# Designing a minibinder against a Halorubellus DUF371 protein

The starting design is a helical minibinder of 76 residues, set against strands and loops of its target, a DUF371 domain-containing protein from Halorubellus.

Target sequence: MTDDATSTHREVVHATGHEHVTAEHASTFEVTTDDWLTPAGDCILAVDADRSPADFSDSFRDAVQDAAATVTMTLEVADLTATFEGRGHPDLALTDDRSMVGRTSTHVDDRTIMLDADGAAESVDREVVDALADGADVRVVLEVTQ

Starting design: SEKEKEELKEFEKELIEIVEDEKEKEEFRKLVEEMLKKGKPLRFIQDDFEEAKKNPNDEAILEKIKEKIRQILKSQ

Predicted structure:
């Protein structure tokens, strides 16, 4: 037996940018199934997501429910990327049917996909934000490594 | 919707309990009343409100919440 202890679980979500993406929130970032956005939604990076946390597989859900797990979200926008890294937690239920949220804090609700993230919406490179504000297609890749 | 109206009423109750200044409480009541009147949701202030509950004396987060509500009320 040569398998190591590391395993990776992956979910892909397709979404779009929006003209009102500002990416100015200091503690969270969000991708939502909503098809609308105003500048007040300053954590939202993409709209029209085709899946929500409630749609993720049981294996992904189980993997994220581990405080030792590393969770990443990568946004692929045209030829640009943005990546956030945080950790899992046993209380991450992933039951929301509307939005997924990463947090630099340890607050948990049904939307939360990672804690202690290394950045928030304001951390996203402004070139990426500009592409999102042009309404570009977004491929969101979530990975959990444990 | 009826669910959104109930959420706004609950938001108002919780917010008033954490705000100490009576003039600021009245300001929030008026802002929430306008949200109810115009049918505006809590959607974009939800995470800021959770932060305010954890830091009830943080005047900066309370001001951010008020400013976001004002922005929401100005939108069509």
């Amino acid at each position: 037996m040569t398998d190591d202890a590391t395993s990776t679980h992956r979910e892909v979500v397709h979404a779009t940018g929006h003209e009102h993406v500002t990416a100015e929130h200091a503690s969270t970032f969000e991708v939502t199934t909503d098809d609308w956005l105003t500048p007040a939604g300053d954590c939202i990076l993409a709209v029209d997501a085709d899946r929500s946390p409630a749609d993720f597989s049981d294996s992904f859900r189980d993997a994220v429910q581990d405080a030792a797990a590393t969770v990443t979200m990568t946004l692929e926008v045209a030829d640009l990327t943005a990546t956030f890294e945080g950790r899992g937690h046993p209380d991450l239920a992933l039951t929301d049917d509307r939005s997924m949220v990463g947090r630099t804090s340890t607050h948990v609700d049904d939307r939360t996909i990672m804690l202690d993230a290394d950045g928030a919406a304001e951390s996203v490179d402004r070139e990426v934000v500009d592409a999102l504000a042009d309404g570009a297609d977004v491929r969101v890749v979530l990975e959990v490594t444990q | 919707s009826e669910k959104e109206k109930e959420e706004l009423k609950e938001f108002e109750k919780e917010l008033i309990e954490i705000v100490e200044d009576e003039k600021e409480k009245e300001e929030f009541r008026k802002l929430v009343e306008e949200m109810l009147k115009k049918g505006k949701p809590l959607r974009f202030i939800q995470d800021d409100f959770e932060e305010a509950k954890k830091n009830p004396n943080d005047e900066a987060i309370l001001e951010k919440i008020k400013e976001k509500i004002r922005q929401i009320l100005k939108s069509q």

From a binder loop, R43 forms salt bridges with target E30 and D34, while F44 rests against the target loop around W36. On binder helix 3, D47 pairs with target R103 and R111 but also lies near the acidic E30 and D109. On helix 4, K64 and K68 pair with target D42.

Every structure and binding outcome here is computed rather than measured. Each trial mutates the template, meaning the best design so far.

## Trial 1: D48E, K54M, K68F

The D48E, K54M, K68F variant should bind less tightly than the template. Binder D48 hydrogen-bonds to target H25, and K68 engages target D42 and the A40 backbone, interactions phenylalanine cannot supply. That loss may matter, but the variant cannot be placed reliably.

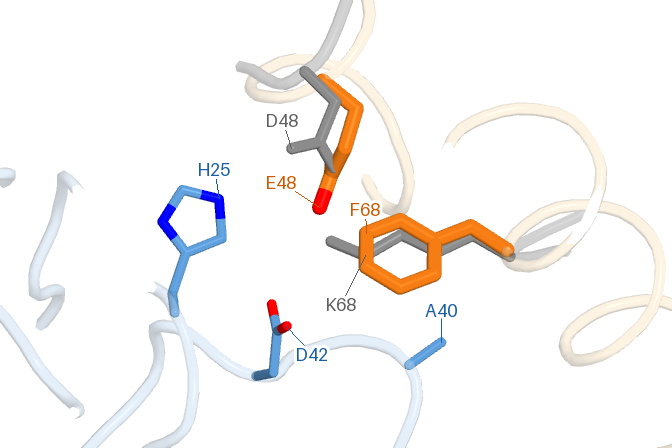
K68F and D48E overlaid on the template's pose, with old side chains gray, new ones orange, and target H25, A40 and D42 blue. In every panel, a dashed line is a polar contact in that particular model; the text follows the consensus of the predictions, so the two can differ.

## Trial 2: R43M, Q46D, Q71M

Our model estimates that R43M, Q46D and Q71M diminish binding. The template's two glutamines only graze the target, so the likelier cost is removing the charge that pairs with target E30 and D34. The new contacts are uncertain.

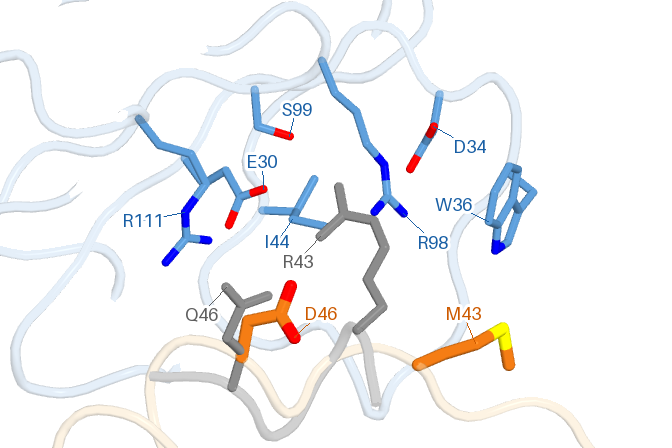
R43M and Q46D near target E30, D34, W36 and R111.

## Trial 3: D47E, E50R, K64R

For D47E, E50R and K64R, the prediction is that binding worsens. No dependable arrangement emerges. Lengthening binder D47 may disturb its salt bridges, and arginine at 50, beside target H107, may be repelled by nearby target arginines.

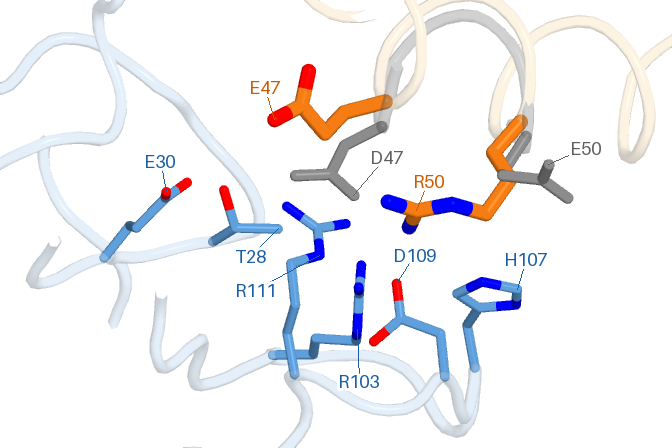
D47E and E50R overlaid on the template's pose, near target R103, H107 and R111.

## Trial 4: F44A, D48P, K54Q

The model says F44A, D48P and K54Q weaken the interface. Alanine removes the ring lying against target W36 and its neighbours, while proline cannot keep the hydrogen bond to target H25 and may distort helix 3. With the placement unresolved, either explanation is plausible.

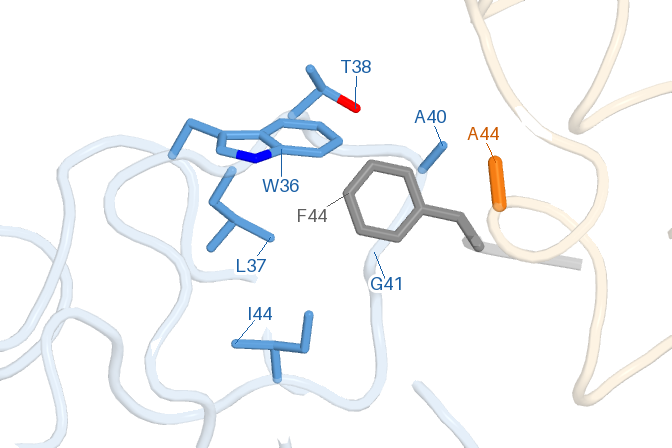
F44A overlaid on the template's pose, near target W36, T38 and I44.

## Trial 5: D47E, E51Y, K64R

With D47E, E51Y and K64R, the binder should hold the target less tightly. Binder E51 only brushes target S27, and the variant's position is unclear. D47E and K64R recur from trial 3, casting suspicion on these charge-preserving swaps without separating them.

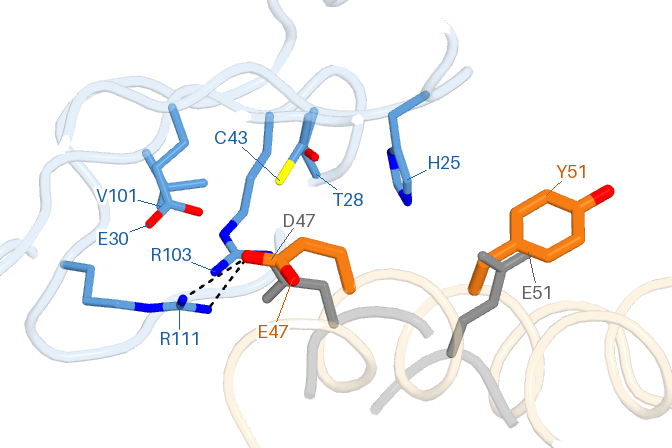
D47E and E51Y near target H25, E30, R103 and R111.

## Trial 6: K5R, F44E, D47S

Our model estimates that K5R, F44E and D47S reduce binding. Binder K5 has no lasting target contact. The other mutations remove an aromatic ring and the salt bridges to target R103 and R111, and no trustworthy structure shows what replaces them.

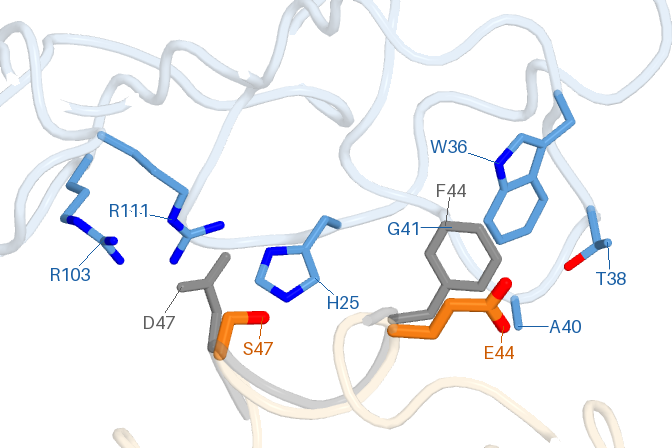
F44E and D47S overlaid on the template's pose, near target W36, T38, R103 and R111.

## Trial 7: K9E, F44E, D47N

For K9E, F44E and D47N, predicted binding improves greatly. Binder E44 keeps much of phenylalanine's packing and adds hydrogen bonds to the target T38 side chain and the T38 and G41 backbone. This loop apparently offers donors that suit a carboxylate.

Binder N47 trades salt bridges for hydrogen bonds to target T28, E30 and R111, plausibly escaping repulsion from E30 and D109. Binder R43 leaves target E30 and gains a hydrogen bond to the W36 backbone, while binder E9 makes no steady contact.

Since F44E also appears in trial 6, it does not guarantee a gain and may need asparagine at 47. All three mutations enter the template.

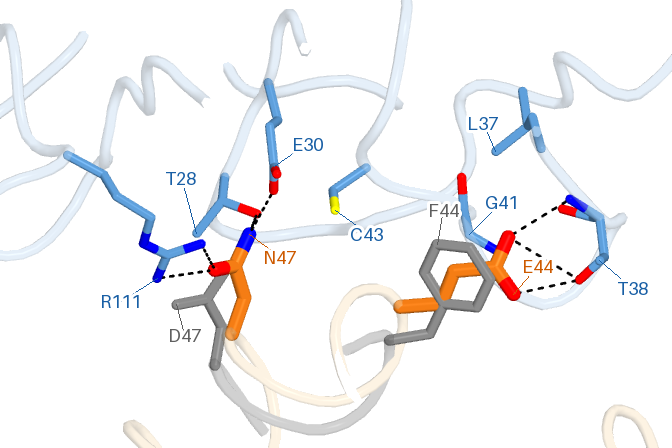
F44E and D47N near target T28, E30, T38, G41 and R111.

## Trial 8: K3R, E24M, Q46R

The model says K3R, E24M and Q46R greatly weaken the interface. Of these template residues, only Q46 steadily touches the target, at R111. The variant has no reliable placement, and the contacts do not explain so large a loss.

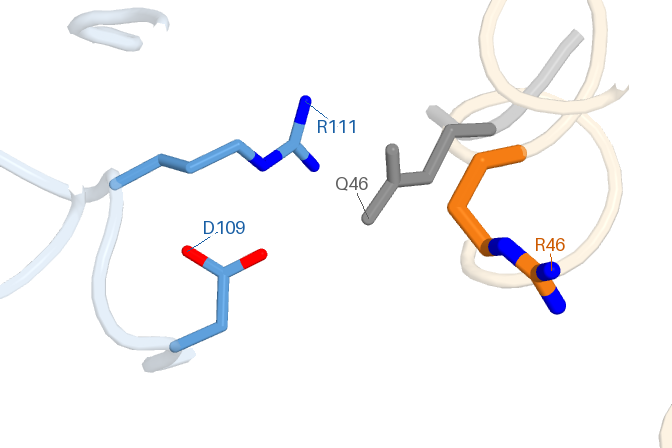
Q46R overlaid on the template's pose, near target D109 and R111.

## Trial 9: P41V, Q46W, E50Y

The P41V, Q46W, E50Y variant should bind far less tightly. Binder V41 and W46 maintain contact with target W36 and R111, respectively. Y50 lies against target H107 and D109 but loses glutamate's salt bridges to R103 and R111, suggesting that packing cannot replace charge here.

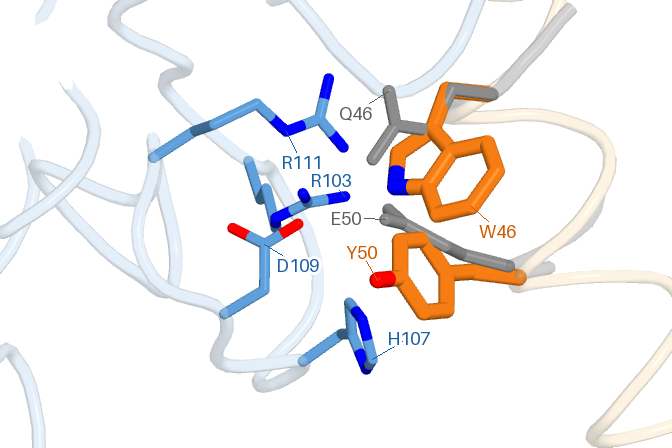
E50Y and Q46W near target R103, H107, D109 and R111.

## Trial 10: E4Y, N47W, E50T

Our model estimates that E4Y, N47W and E50T sharply diminish binding. Tryptophan is probably too bulky for the polar site at target T28 and E30, and threonine lacks the charge of binder E50. How the variant sits is unresolved.

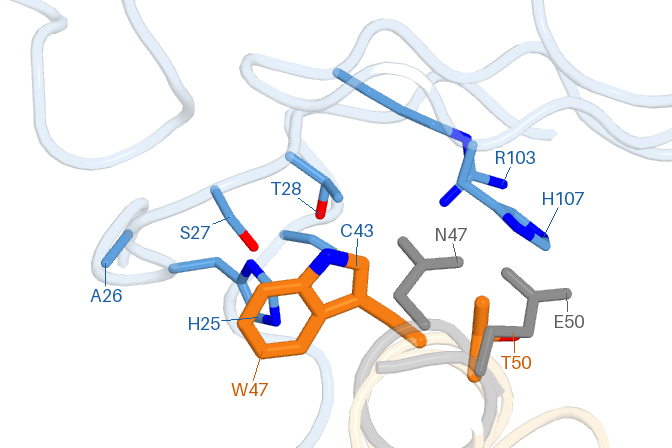
N47W and E50T overlaid on the template's pose, near target T28, R103 and H107.

## Trial 11: P41S, Q46R, E67K

For P41S, Q46R and E67K, computed binding improves. Binder S41 keeps proline's contact with target W36 and adds a hydrogen bond to target R98, which also gains a salt bridge from binder E4. These additions may explain the gain.

Binder R46 leans on target R111 despite their like charges, and K67 has no steady target partner. Q46R also appears in trial 8, so its own effect is unclear. All three mutations are carried forward.

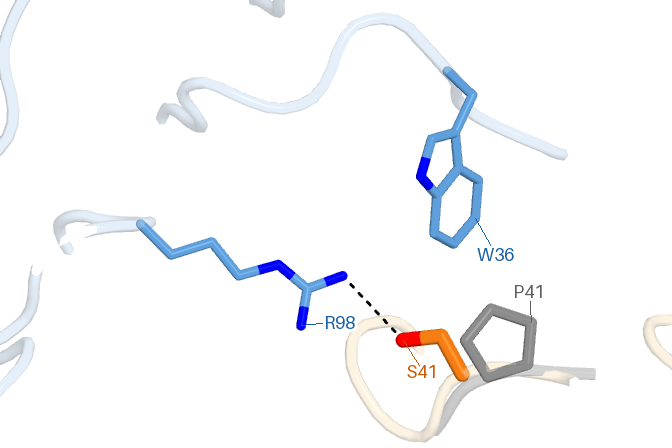
P41S near target W36 and R98.

## Trial 12: E12L, K54E, K66L

The model says E12L, K54E and K66L severely weaken the interface. Only binder K54 has a lasting contact, with target H107, and the variant's position is uncertain. Charge reversal or effects on the binder's fold could contribute, but the contacts leave the cause open.

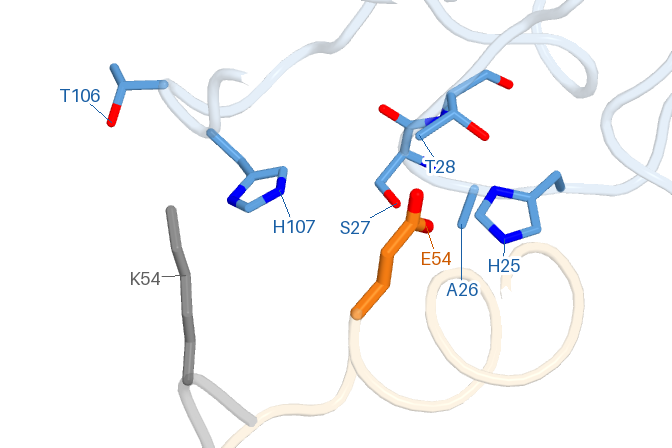
K54E overlaid on the template's pose, near target S27, T106 and H107.

## Trial 13: R43E, N47E, E50Q

With R43E, N47E and E50Q, binding should be much weaker. No clear arrangement emerges, but in the template's geometry the new acids would face target D34 and E30. Glutamine at 50 also forfeits the salt bridges to target R103 and R111.

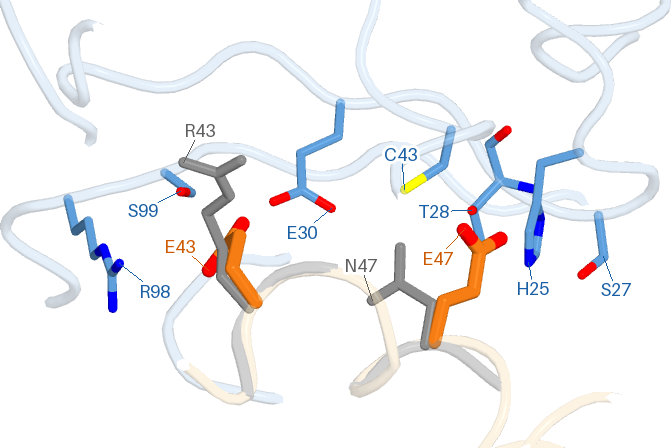
R43E and N47E overlaid on the template's pose, near target T28, E30 and R98.

## Trial 14: R43Q, R46D, K68Y

Our model estimates that R43Q, R46D and K68Y greatly reduce binding. Aspartate might seem a good partner for target R111, but the accompanying mutations remove the charges that pair with target D34 and D42. Those losses may dominate, though the new contacts are unknown.

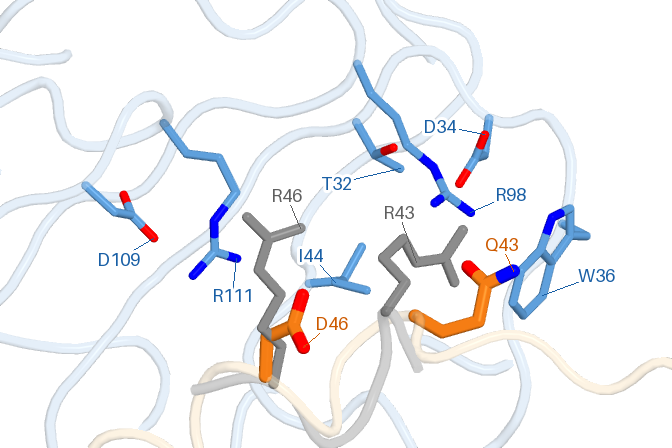
R43Q and R46D overlaid on the template's pose, near target D34, W36 and R111.

## Trial 15: N47L, D48E, E50Q

For N47L, D48E and E50Q, expected binding worsens sharply. Leucine resembles asparagine in size but cannot make its side-chain hydrogen bonds. The other mutations lengthen the partner of target H25 and neutralize binder E50. Without a dependable structure, all three remain suspects.

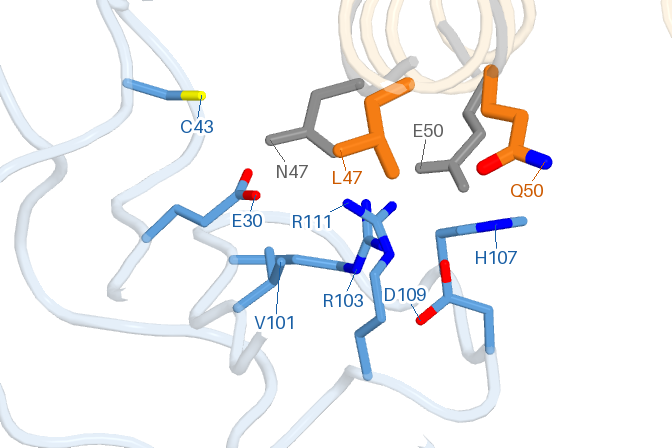
N47L and E50Q overlaid on the template's pose, near target E30, R103 and R111.

## Trial 16: E44F, R46Q, N47D

The model says E44F, R46Q and N47D, all returns to starting residues, greatly weaken the interface. Binder F44 regains its packing but lacks the hydrogen bonds to target T38 and G41. D47 recovers its salt bridges, along with its closeness to target E30 and D109. Q46 only skims target R111, and binder E4 and S41 release target R98. This supports the reading of trial 7, without isolating any mutation.

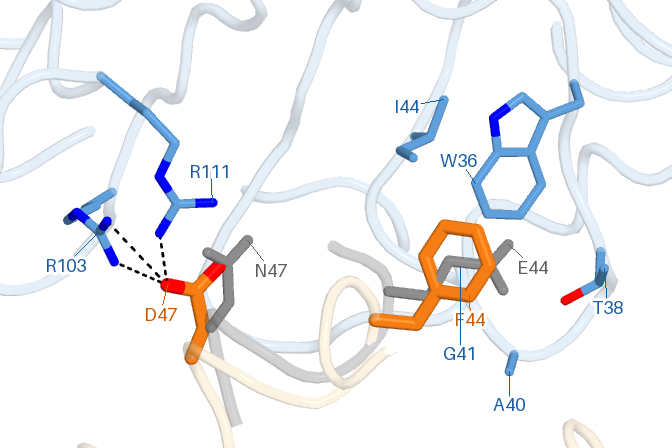
E44F and N47D near target W36, T38, G41, R103 and R111.

## Trial 17: R43L, E44D, E50S

The R43L, E44D, E50S variant should bind far less tightly. Binder positions 43 and 50 lose their salt-bridging charges, and aspartate may be too short to reach the target T38 and G41 backbone. The placement is too uncertain to check this.

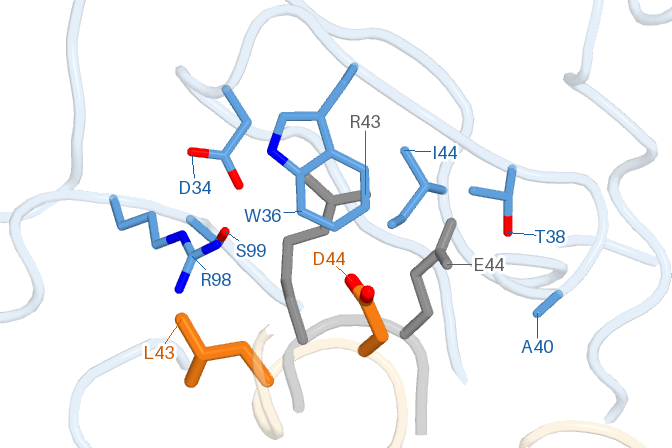
R43L and E44D overlaid on the template's pose, near target D34, W36 and T38.

## What this target wants from a binder

The best design comes from trial 11. It carries K9E, P41S, F44E, Q46R, D47N and E67K, has a confidently modelled interface, and is predicted to bind far better than the start.

Final design: SEKEKEELEEFEKELIEIVEDEKEKEEFRKLVEEMLKKGKSLREIRNDFEEAKKNPNDEAILEKIKKKIRQILKSQ

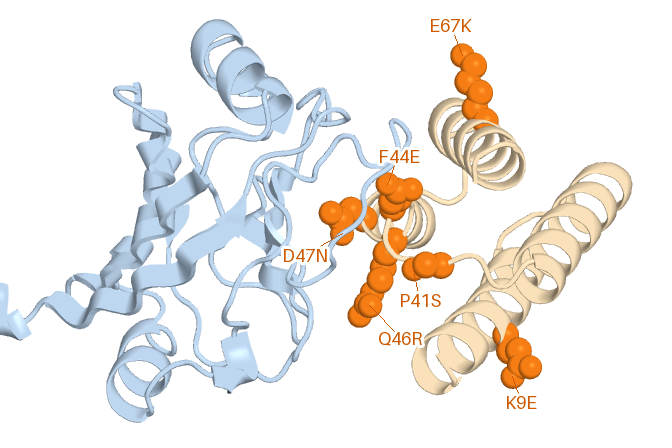
The final complex, with the target pale blue, the binder pale orange and side chains that differ from the start as orange spheres.

The predictions favor polar side chains matched closely to their surroundings, although mutations always come in groups, so individual roles are inferred. At the centre, they favor glutamate at binder position 44 to hydrogen-bond with target T38 and G41, together with neutral asparagine at 47 amid the mixed charges of target E30 and R111.

Around that pair, they favor keeping binder R43 against target D34 and W36, E50 against target R103 and R111, D48 beside target H25, and lysines at 64 and 68 for target D42. A small hydroxyl side chain at 41 appears to suit target R98.

They discourage removing these salt bridges, placing an acidic or hydrophobic residue at 47, and assuming that a side chain of the same charge but a different length will serve equally well.